Client: The site I want to bind on oligoribonuclease mixes arginines and lysines with a glutamate and exposed nonpolar groups. How does a minibinder cover such a surface without stripping water from charges and leaving them unpaired?

The target sequence is MDKKNNLVWIDLEMTGLDPQHDEIIEIATIVTDAQLNILAEGPVIAVYQPEPILAQMDAWNQKHHGASGLIERVRQSSFNTLEAEAQTLSFLEQYSEKGRSPICGNSICQDRRFLSRLMPRLEAFFHYRNLDVSTIKELVARWYPEHYFHKNTTHQALQDIRDSIDELRHYRQRIFVNPS

The starting binder is MTVRESMSEEEFYDFMWEARIMLAELSLEGNPEARRIYLKSVPSVGNLTEDDYQAILRLMAAQ

Here is the predicted structure of the unmutated complex.
């Protein structure tokens, strides 16, 4: 398999929006080829966090992550942050080449900030550039609003990644010149 | 000649990938110089200076 041009897609759930103080509580990855065909779906890992960290989440995060069942999966997880990183890297190395893929997703700079503090080996696995579908979304909203992609958030990690991939496929079909 | 000037684009790509892996490992081990350079590189490798490249080479030699 030619892994050089494969793309790594990632989604994180966090205890809050502050990359300097909040923690990762879930990580999931998908690998596609350059044409956005899904090659493999990686493990979905709830990341153990102690009760003091979970108790410090604001009311929105308490309700949101409680309703999805993620808080309970976090409490029961056998993986700390670095172990979750190692499991994710083990998967990615099977399907992609170190240092080649940009980090892919929606608003992915935020995820990268968390990774740089909490999972720096995973962060360094990616090329230093981003493939941020939200950048294209911002242009579409301004230049081609009739092609704006509307999606329903499912709050399931792999489905949210698949939705990001579908969003990029949607834009490729409608606003990119002569893709095949 | 600076460290950057001594490299083609492909050599620089490979150098920075290897460097960032090393810096990430050393940062986890508590090396403050590695942590500083690593974090500086995350928004853009273009943030790195010749002094940073010389520090990277010194750190590589110590491994």
């Amino acid at each position: 398999m030619d892994k050089k041009n494969n793309l790594v897609w990632i989604d994180l759930e966090m205890t809050g929006l502050d990359p300097q103080h909040d923690e990762i509580i879930e990580i999931a990855t998908i690998v596609t080829d350059a044409q956005l065909n899904i090659l493999a779906e990686g493990p979905v890992i709830a990341v153990y966090q102690p009760e003091p960290i979970l108790a410090q989440m604001d009311a929105w995060n308490q309700k949101h992550h409680g309703a999805s069942g993620l808080i309970e999966r976090v409490r029961q997880s056998s993986f700390n942050t670095l172990e979750a990183e190692a499991q994710t890297l083990s998967f990615l190395e099977q399907y992609s080449e170190k240092g080649r893929s940009p980090i892919c997703g929606n608003s992915i700079c935020q995820d990268r900030r968390f990774l740089s503090r909490l999972m720096p080996r995973l962060e360094a696995f990616f090329h230093y550039r981003n493939l941020d579908v939200s950048t294209i979304k911002e242009l579409v909203a301004r230049w081609y609003p009739e092609h704006y992609f509307h999606k329903n958030t499912t709050h399931q990690a792999l489905q949210d990644i698949r939705d990001s991939i579908d969003e990029l496929r949607h834009y490729r079909q409608r606003i990119f010149v002569n893709p095949s | 000649m600076t460290v950057r000037e001594s490299m083609s684009e492909e050599e620089f790509y490979d150098f920075m990938w290897e460097a960032r892996i090393m810096l990430a490992e050393l940062s986890l081990e508590g090396n403050p110089e590695a942590r500083r350079i690593y974090l500086k590189s995350v928004p853009s490798v273009g943030n790195l200076t010749e002094d940073d490249y010389q520090a990277i080479l010194r750190l590589m030699a110590a491994q």

Consultant: We can compare single replacements in the binder, each against the parent sequence, meaning the best design up to that point. All structures and outcomes here are computed predictions, with no experiment behind them.

Client: What do you predict E25V does to complex formation?

Consultant: Complex formation is predicted to be disfavoured. This replacement in helix 1 trades a negative charge for a branched, nonpolar side chain less suited to helices. Neither design has a reliable placement on the target, so contacts cannot explain the difference. E25 stays.

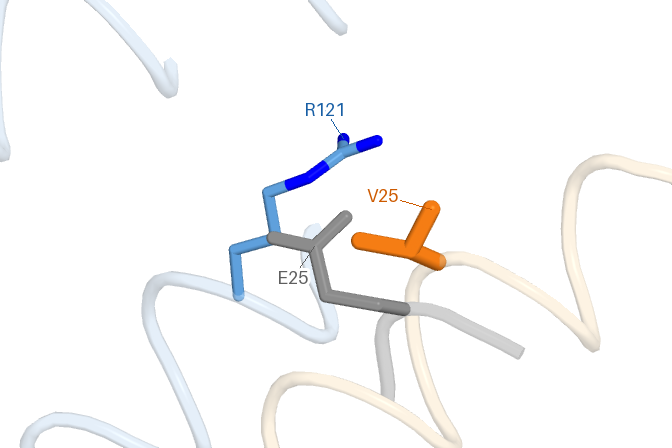
E25V near target R121, with the old side chain in gray, the new one in orange and the target's residues in blue. Dashes in these pictures mark polar contacts in a single prediction; the text counts only contacts that most of the models share.

Client: Does W17Y hurt or help binding?

Consultant: It helps, by prediction. With tryptophan in this helix 1 position, the binder has no dependable docking arrangement; with tyrosine, it settles with the new ring against target K98 and G99. The smaller ring may fit more easily against that loop. W17Y joins the parent sequence.

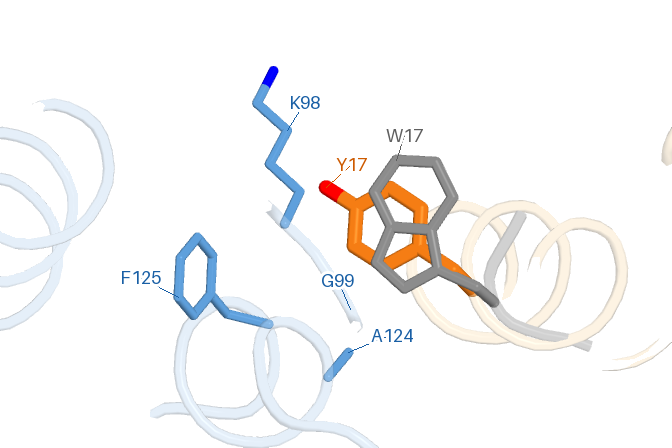
W17Y beside target K98, G99, A124 and F125.

Client: Does the L28F variant bind less well than the parent sequence?

Consultant: Yes, it is predicted to bind far less well. Binder L28, in helix 1, rests against target P120 and R121, whereas the phenylalanine variant cannot be placed with confidence. A rigid, flat ring may fit poorly where a branched aliphatic group sits.

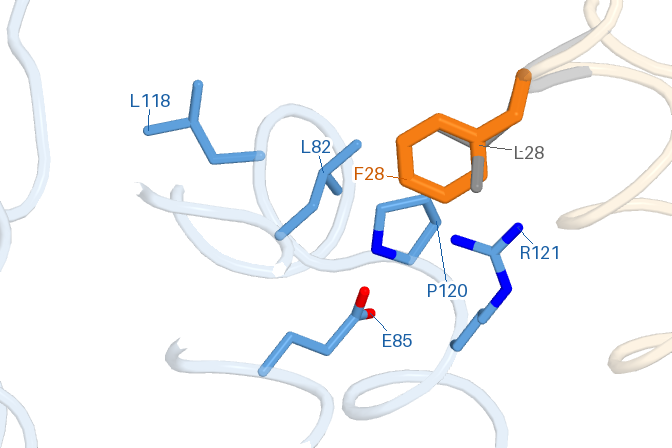
L28F laid onto the parent's pose, with target residues including P120 and R121.

Client: How's binding affected by V42A?

Consultant: Very negatively, in the model. Binder V42 sits in a loop and touches target S116 and E123. Alanine removes its methyl branches, and no convincing complex remains, suggesting that this small patch of packing helps seat the loop.

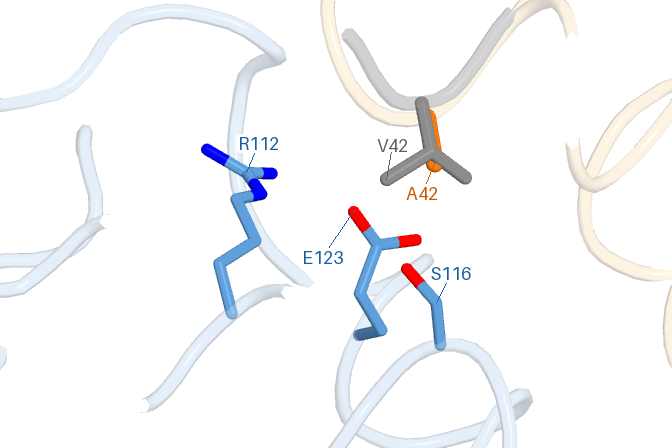
V42A beside target R112, S116 and E123.

Client: Is L28A likely to strengthen binding?

Consultant: No, it is expected to weaken it greatly. Alanine probably cannot reach target P120 and R121 as leucine does, and the docking becomes uncertain. Since phenylalanine also fares badly, the position seems to need a particular size and shape.

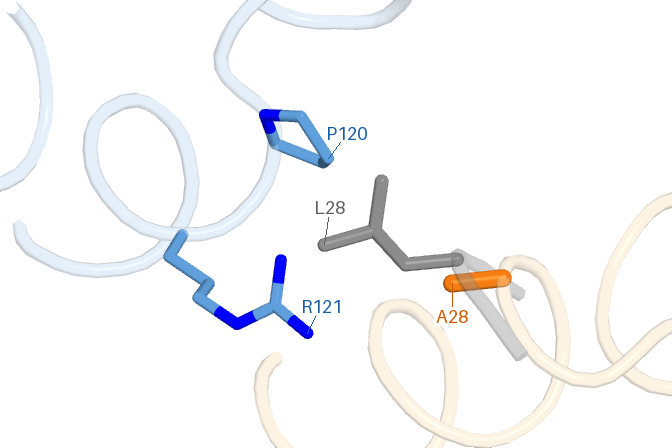
L28A beside target P120 and R121.

Client: Would ordering R20L give me a better binder than I have now?

Consultant: No, a much worse one is predicted. Binder R20, in helix 1, forms a salt bridge with target E123 and lies against A124, although it is also near the target's positive R112. Leucine removes that possible repulsion but cannot pair with glutamate, and the binder loses its defined position. The salt bridge seems to outweigh the nearby like charge.

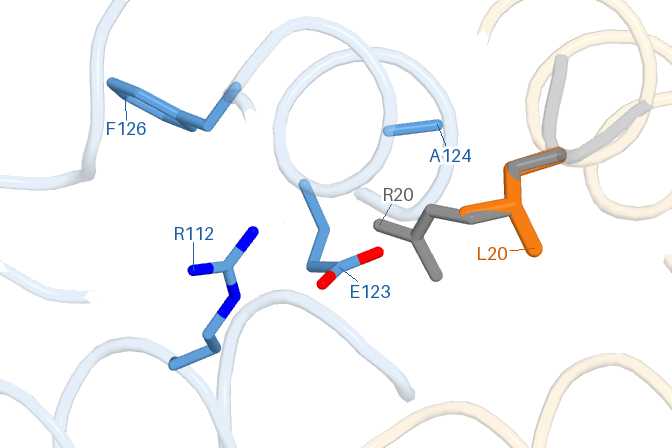
R20L laid onto the parent's pose, with target R112, E123, A124 and F126.

Client: What is your prediction for complex formation with L28W?

Consultant: It is predicted to be strongly disfavoured. Leucine's fit against target P120 and R121 gives way to an unresolved complex. Tryptophan offers more nonpolar surface, but that presumably helps only where there is room to bury it. L28 stays.

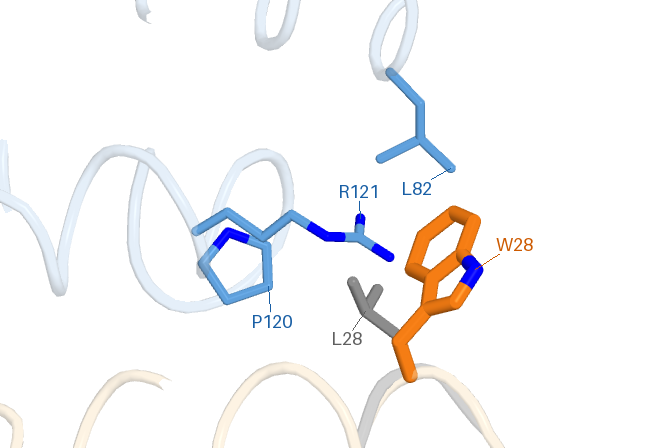
L28W laid onto the parent's pose, with target L82, P120 and R121.

Client: Tell me whether Y38H hurts or helps.

Consultant: It hurts predicted binding badly. Binder Y38, in helix 2, lies against target S116 and P120 and hydrogen bonds to the target's E123 and P120 backbone. The histidine variant has no reliable placement. Histidine can hydrogen bond too, but is probably too short to reach the same partners.

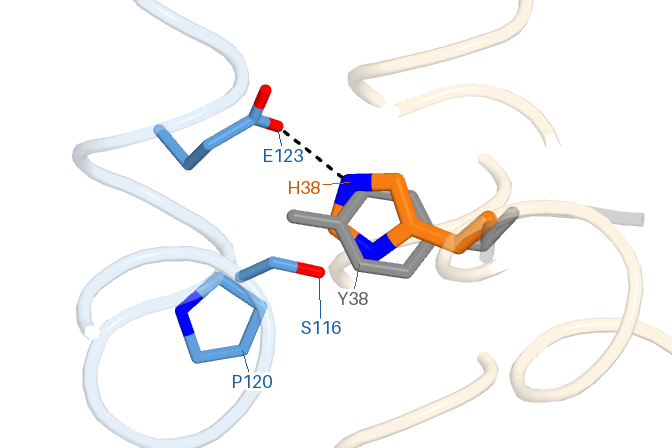
Y38H beside target S116, P120 and E123.

Client: Does the E10Q variant bind less well than the parent sequence?

Consultant: Yes, less well, as modelled. Binder E10, in helix 1, makes a salt bridge with target R100. Glutamine keeps nearly the same shape without the charge, and the docking becomes doubtful, which points to the charge as the useful feature.

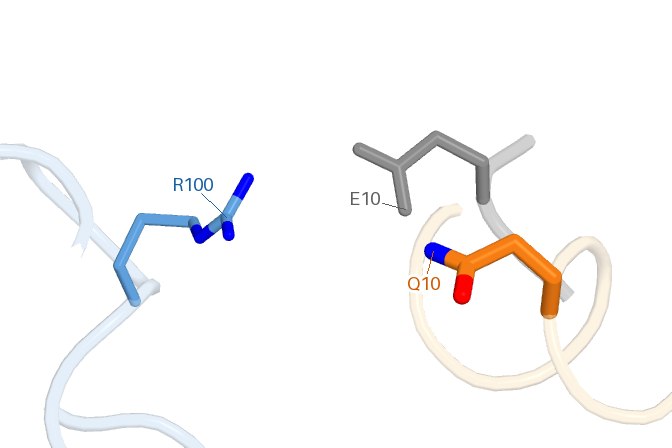
E10Q beside target R100.

Client: How does Y38L affect binding?

Consultant: Negatively, and by a wide predicted margin. Leucine lacks both the ring that covers target S116 and P120 and the hydroxyl that reaches target E123, and no clear binding arrangement emerges. Taken with histidine, this suggests that the position needs reach, packing and hydrogen bonding together.

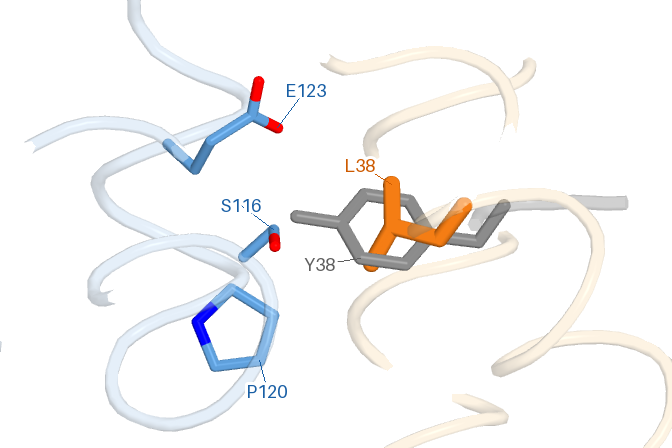
Y38L beside target S116, P120 and E123.

Client: Is E25W likely to strengthen binding?

Consultant: No, predicted binding is far weaker. In the current parent sequence, E25 lies along target R121 and forms a salt bridge with it; with tryptophan, the binder's placement is uncertain. Aromatic rings can stack on arginine, but both this variant and E25V are consistent with a preference for the negative charge.

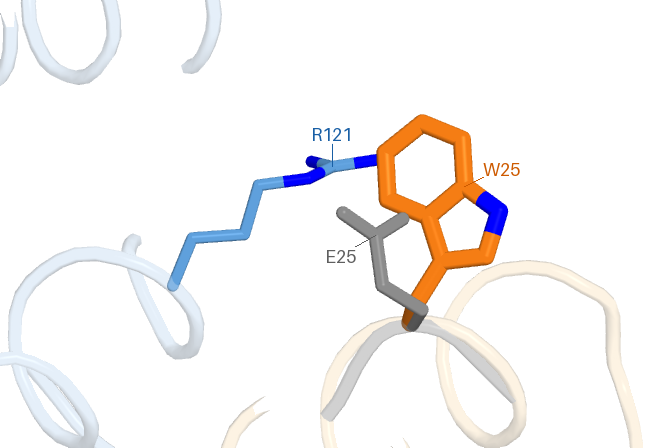
E25W laid onto the parent's pose, with target R121.

Client: Would ordering Y13D give me a better binder?

Consultant: Yes, a far better one, according to the prediction. Binder Y13, in helix 1, rests on target H127 and Y128. Aspartate instead forms a salt bridge with target R100 and a hydrogen bond with target H127, so a short acid appears to suit these loops better than a large ring.

Contacts shift elsewhere and may contribute. Binder P43 now meets target R112 and Y128, binder I21 moves from target A124 to R121, and binder V45 leaves target Y128. The parent sequence now carries W17Y and Y13D.

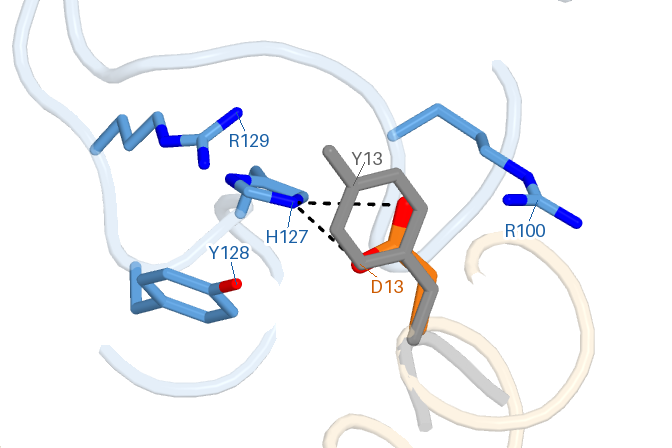
Y13D beside target R100, H127, Y128 and R129.

Client: What should A24W do to complex formation?

Consultant: Complex formation is predicted to be heavily disfavoured. Binder A24, in helix 1, touches target P120 with just a methyl group, implying a narrow gap. Tryptophan probably overfills it, and the variant has no trustworthy fit to the target.

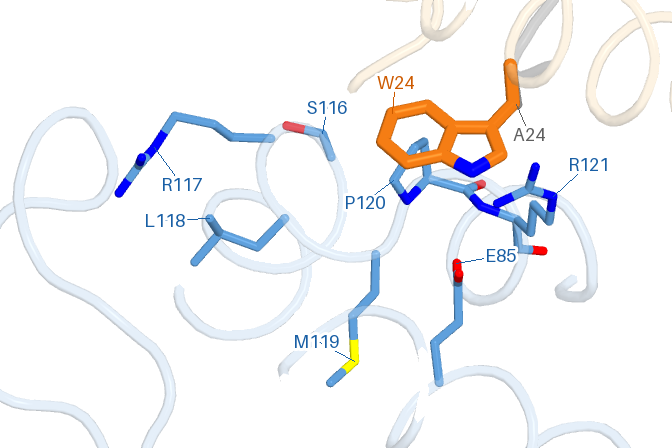
A24W laid onto the parent's pose, with target residues including S116, P120 and R121.

Client: Does A24V hurt or help?

Consultant: It helps predicted binding. Valine keeps alanine's contact with target P120 and also reaches R121, apparently filling space that is too small for tryptophan. Binder D13 gains packing against target H127, binder S44 meets target C109, and binder E25 regains its salt bridge with target R121. In exchange, binder I21 loses target R121 and binder L28 loses target P120. A24V is carried forward.

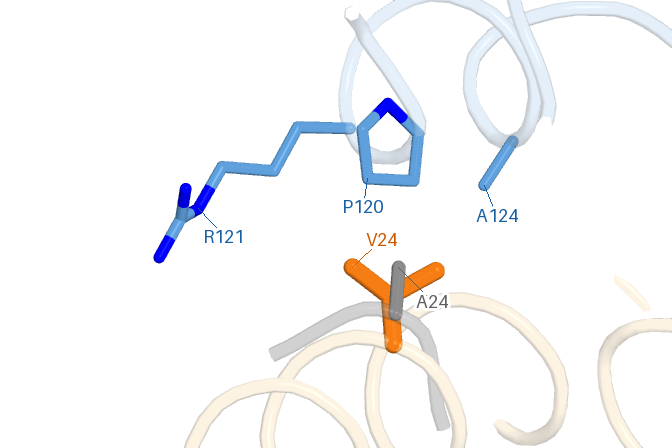
A24V beside target P120, R121 and A124.

Client: Does the Y17V variant bind less well than this parent sequence?

Consultant: Yes, it is expected to bind less well. Tyrosine spans target K98 and G99, while valine reaches only G99. Binder I21 picks up target K98, but binder E10 loses a salt bridge with target K4. Tyrosine may be the useful middle size between valine and tryptophan, and it stays.

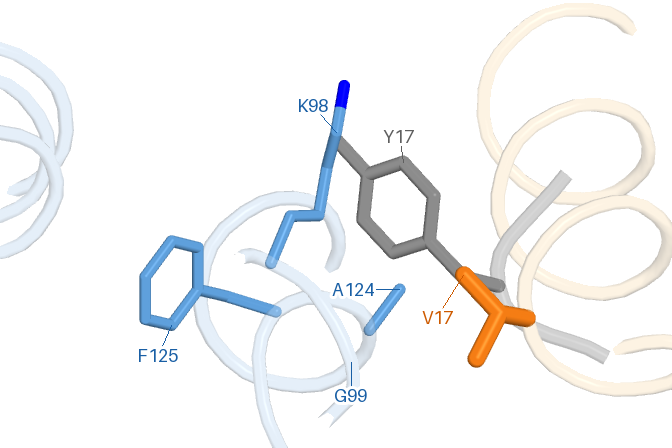
Y17V beside target K98, G99, A124 and F125.

Client: How's binding affected by R20I?

Consultant: The computed effect is sharply negative. Binder R20 now hydrogen bonds to the backbone of target E123, besides pairing with its charge and touching target A124. Isoleucine's side chain can make neither polar interaction and, like leucine, leaves the complex poorly defined. Nonpolar bulk seems to be no substitute.

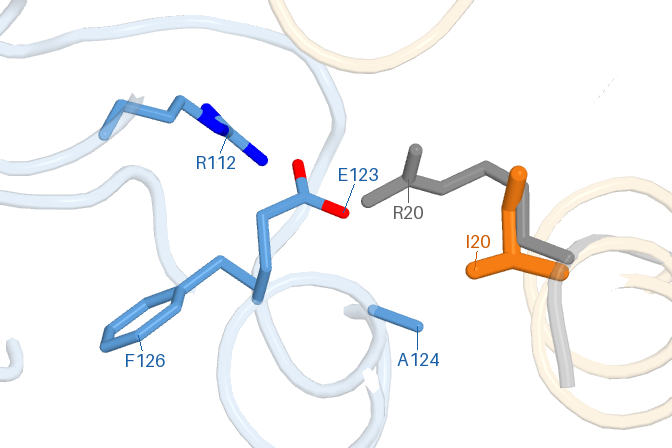
R20I laid onto the parent's pose, with target R112, E123, A124 and F126.

Client: Is V42Q likely to strengthen binding?

Consultant: No, the prediction is that it weakens it. Glutamine gains a hydrogen bond to target E123 but gives up valine's packing against target S116 and E123. Along the binder loop, P43 loses target R112 and Y128, and binder S44 loses target C109, although binder V45 gains target Y128. The hydrogen bond apparently does not repay the lost packing.

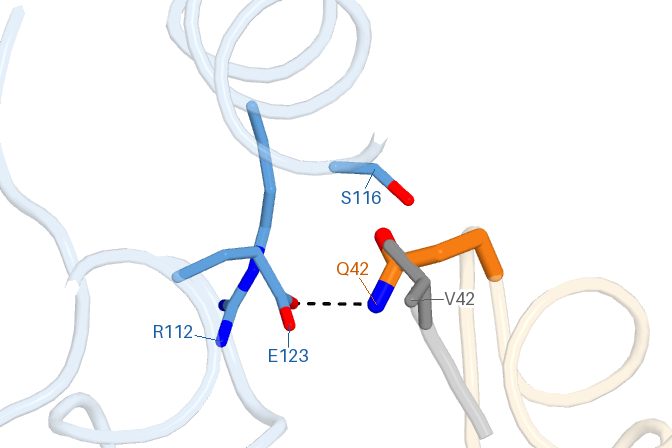
V42Q beside target R112, S116 and E123.

Client: Would I get a better binder by ordering R20Q?

Consultant: No, the model gives a far worse binder. Glutamine only grazes target A124 and Y128, losing arginine's salt bridge and backbone hydrogen bond with target E123. Binder E10 also loses target K4, and binder P43 loses target R112 and Y128, while binder L28 and V45 gain target P120 and Y128 respectively. Polarity alone seems insufficient without arginine's length and charge.

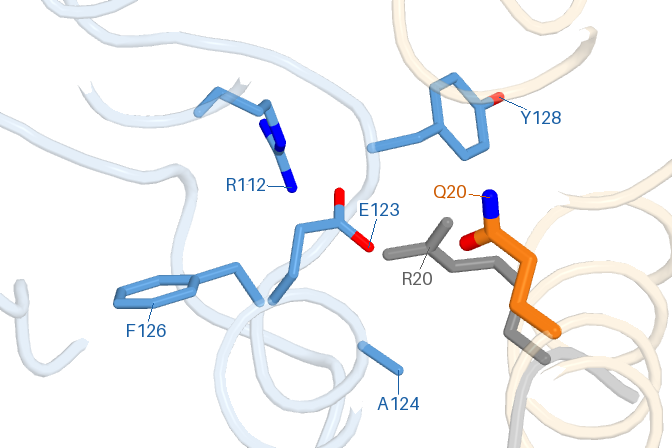
R20Q beside target R112, E123, A124, F126 and Y128.

Client: Which design comes out best overall?

Consultant: The one carrying Y13D, Y17 in place of W17, and A24V. It is predicted to bind far better than the start, with a confidently modelled interface.

Its sequence is MTVRESMSEEEFDDFMYEARIMLVELSLEGNPEARRIYLKSVPSVGNLTEDDYQAILRLMAAQ

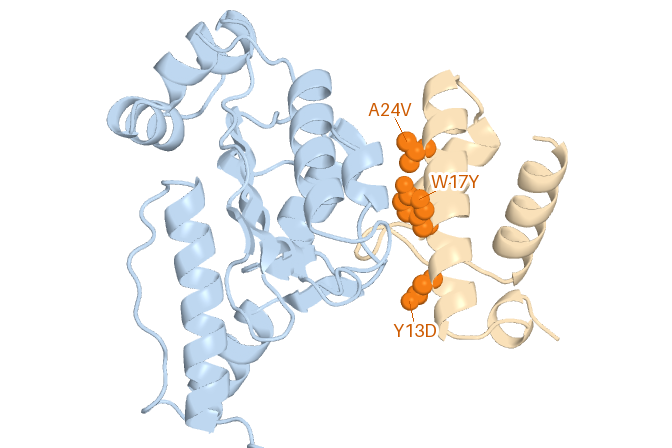
The final complex, with the target in pale blue, the binder in pale orange and the side chains that differ from the start as orange spheres.

Client: So what does this target want from a binder?

Consultant: The predictions favour a helix 1 that matches charges. That means acids at binder E10 and D14 facing target R100, with E10 also reaching target K4, a short acid at binder D13 hydrogen bonding to target H127, and binder E25 paired with target R121. The target's E123 is best met by arginine at binder position 20 and, from helix 2, tyrosine at 38.

They also favour closely sized packing groups: binder Y17 over target K98 and G99, binder V24 and L28 on the target's P120 and R121 patch, and binder V42 against target S116 and E123. Binder F12, M16 and P43 cover target Y128, though no variant tests them directly.

The predictions argue against removing the paired charges at binder positions 10, 20 and 25, putting large rings at 13, 24 or 28, shrinking 17, 28, 38 or 42, and trading the loop's valine for a longer polar side chain.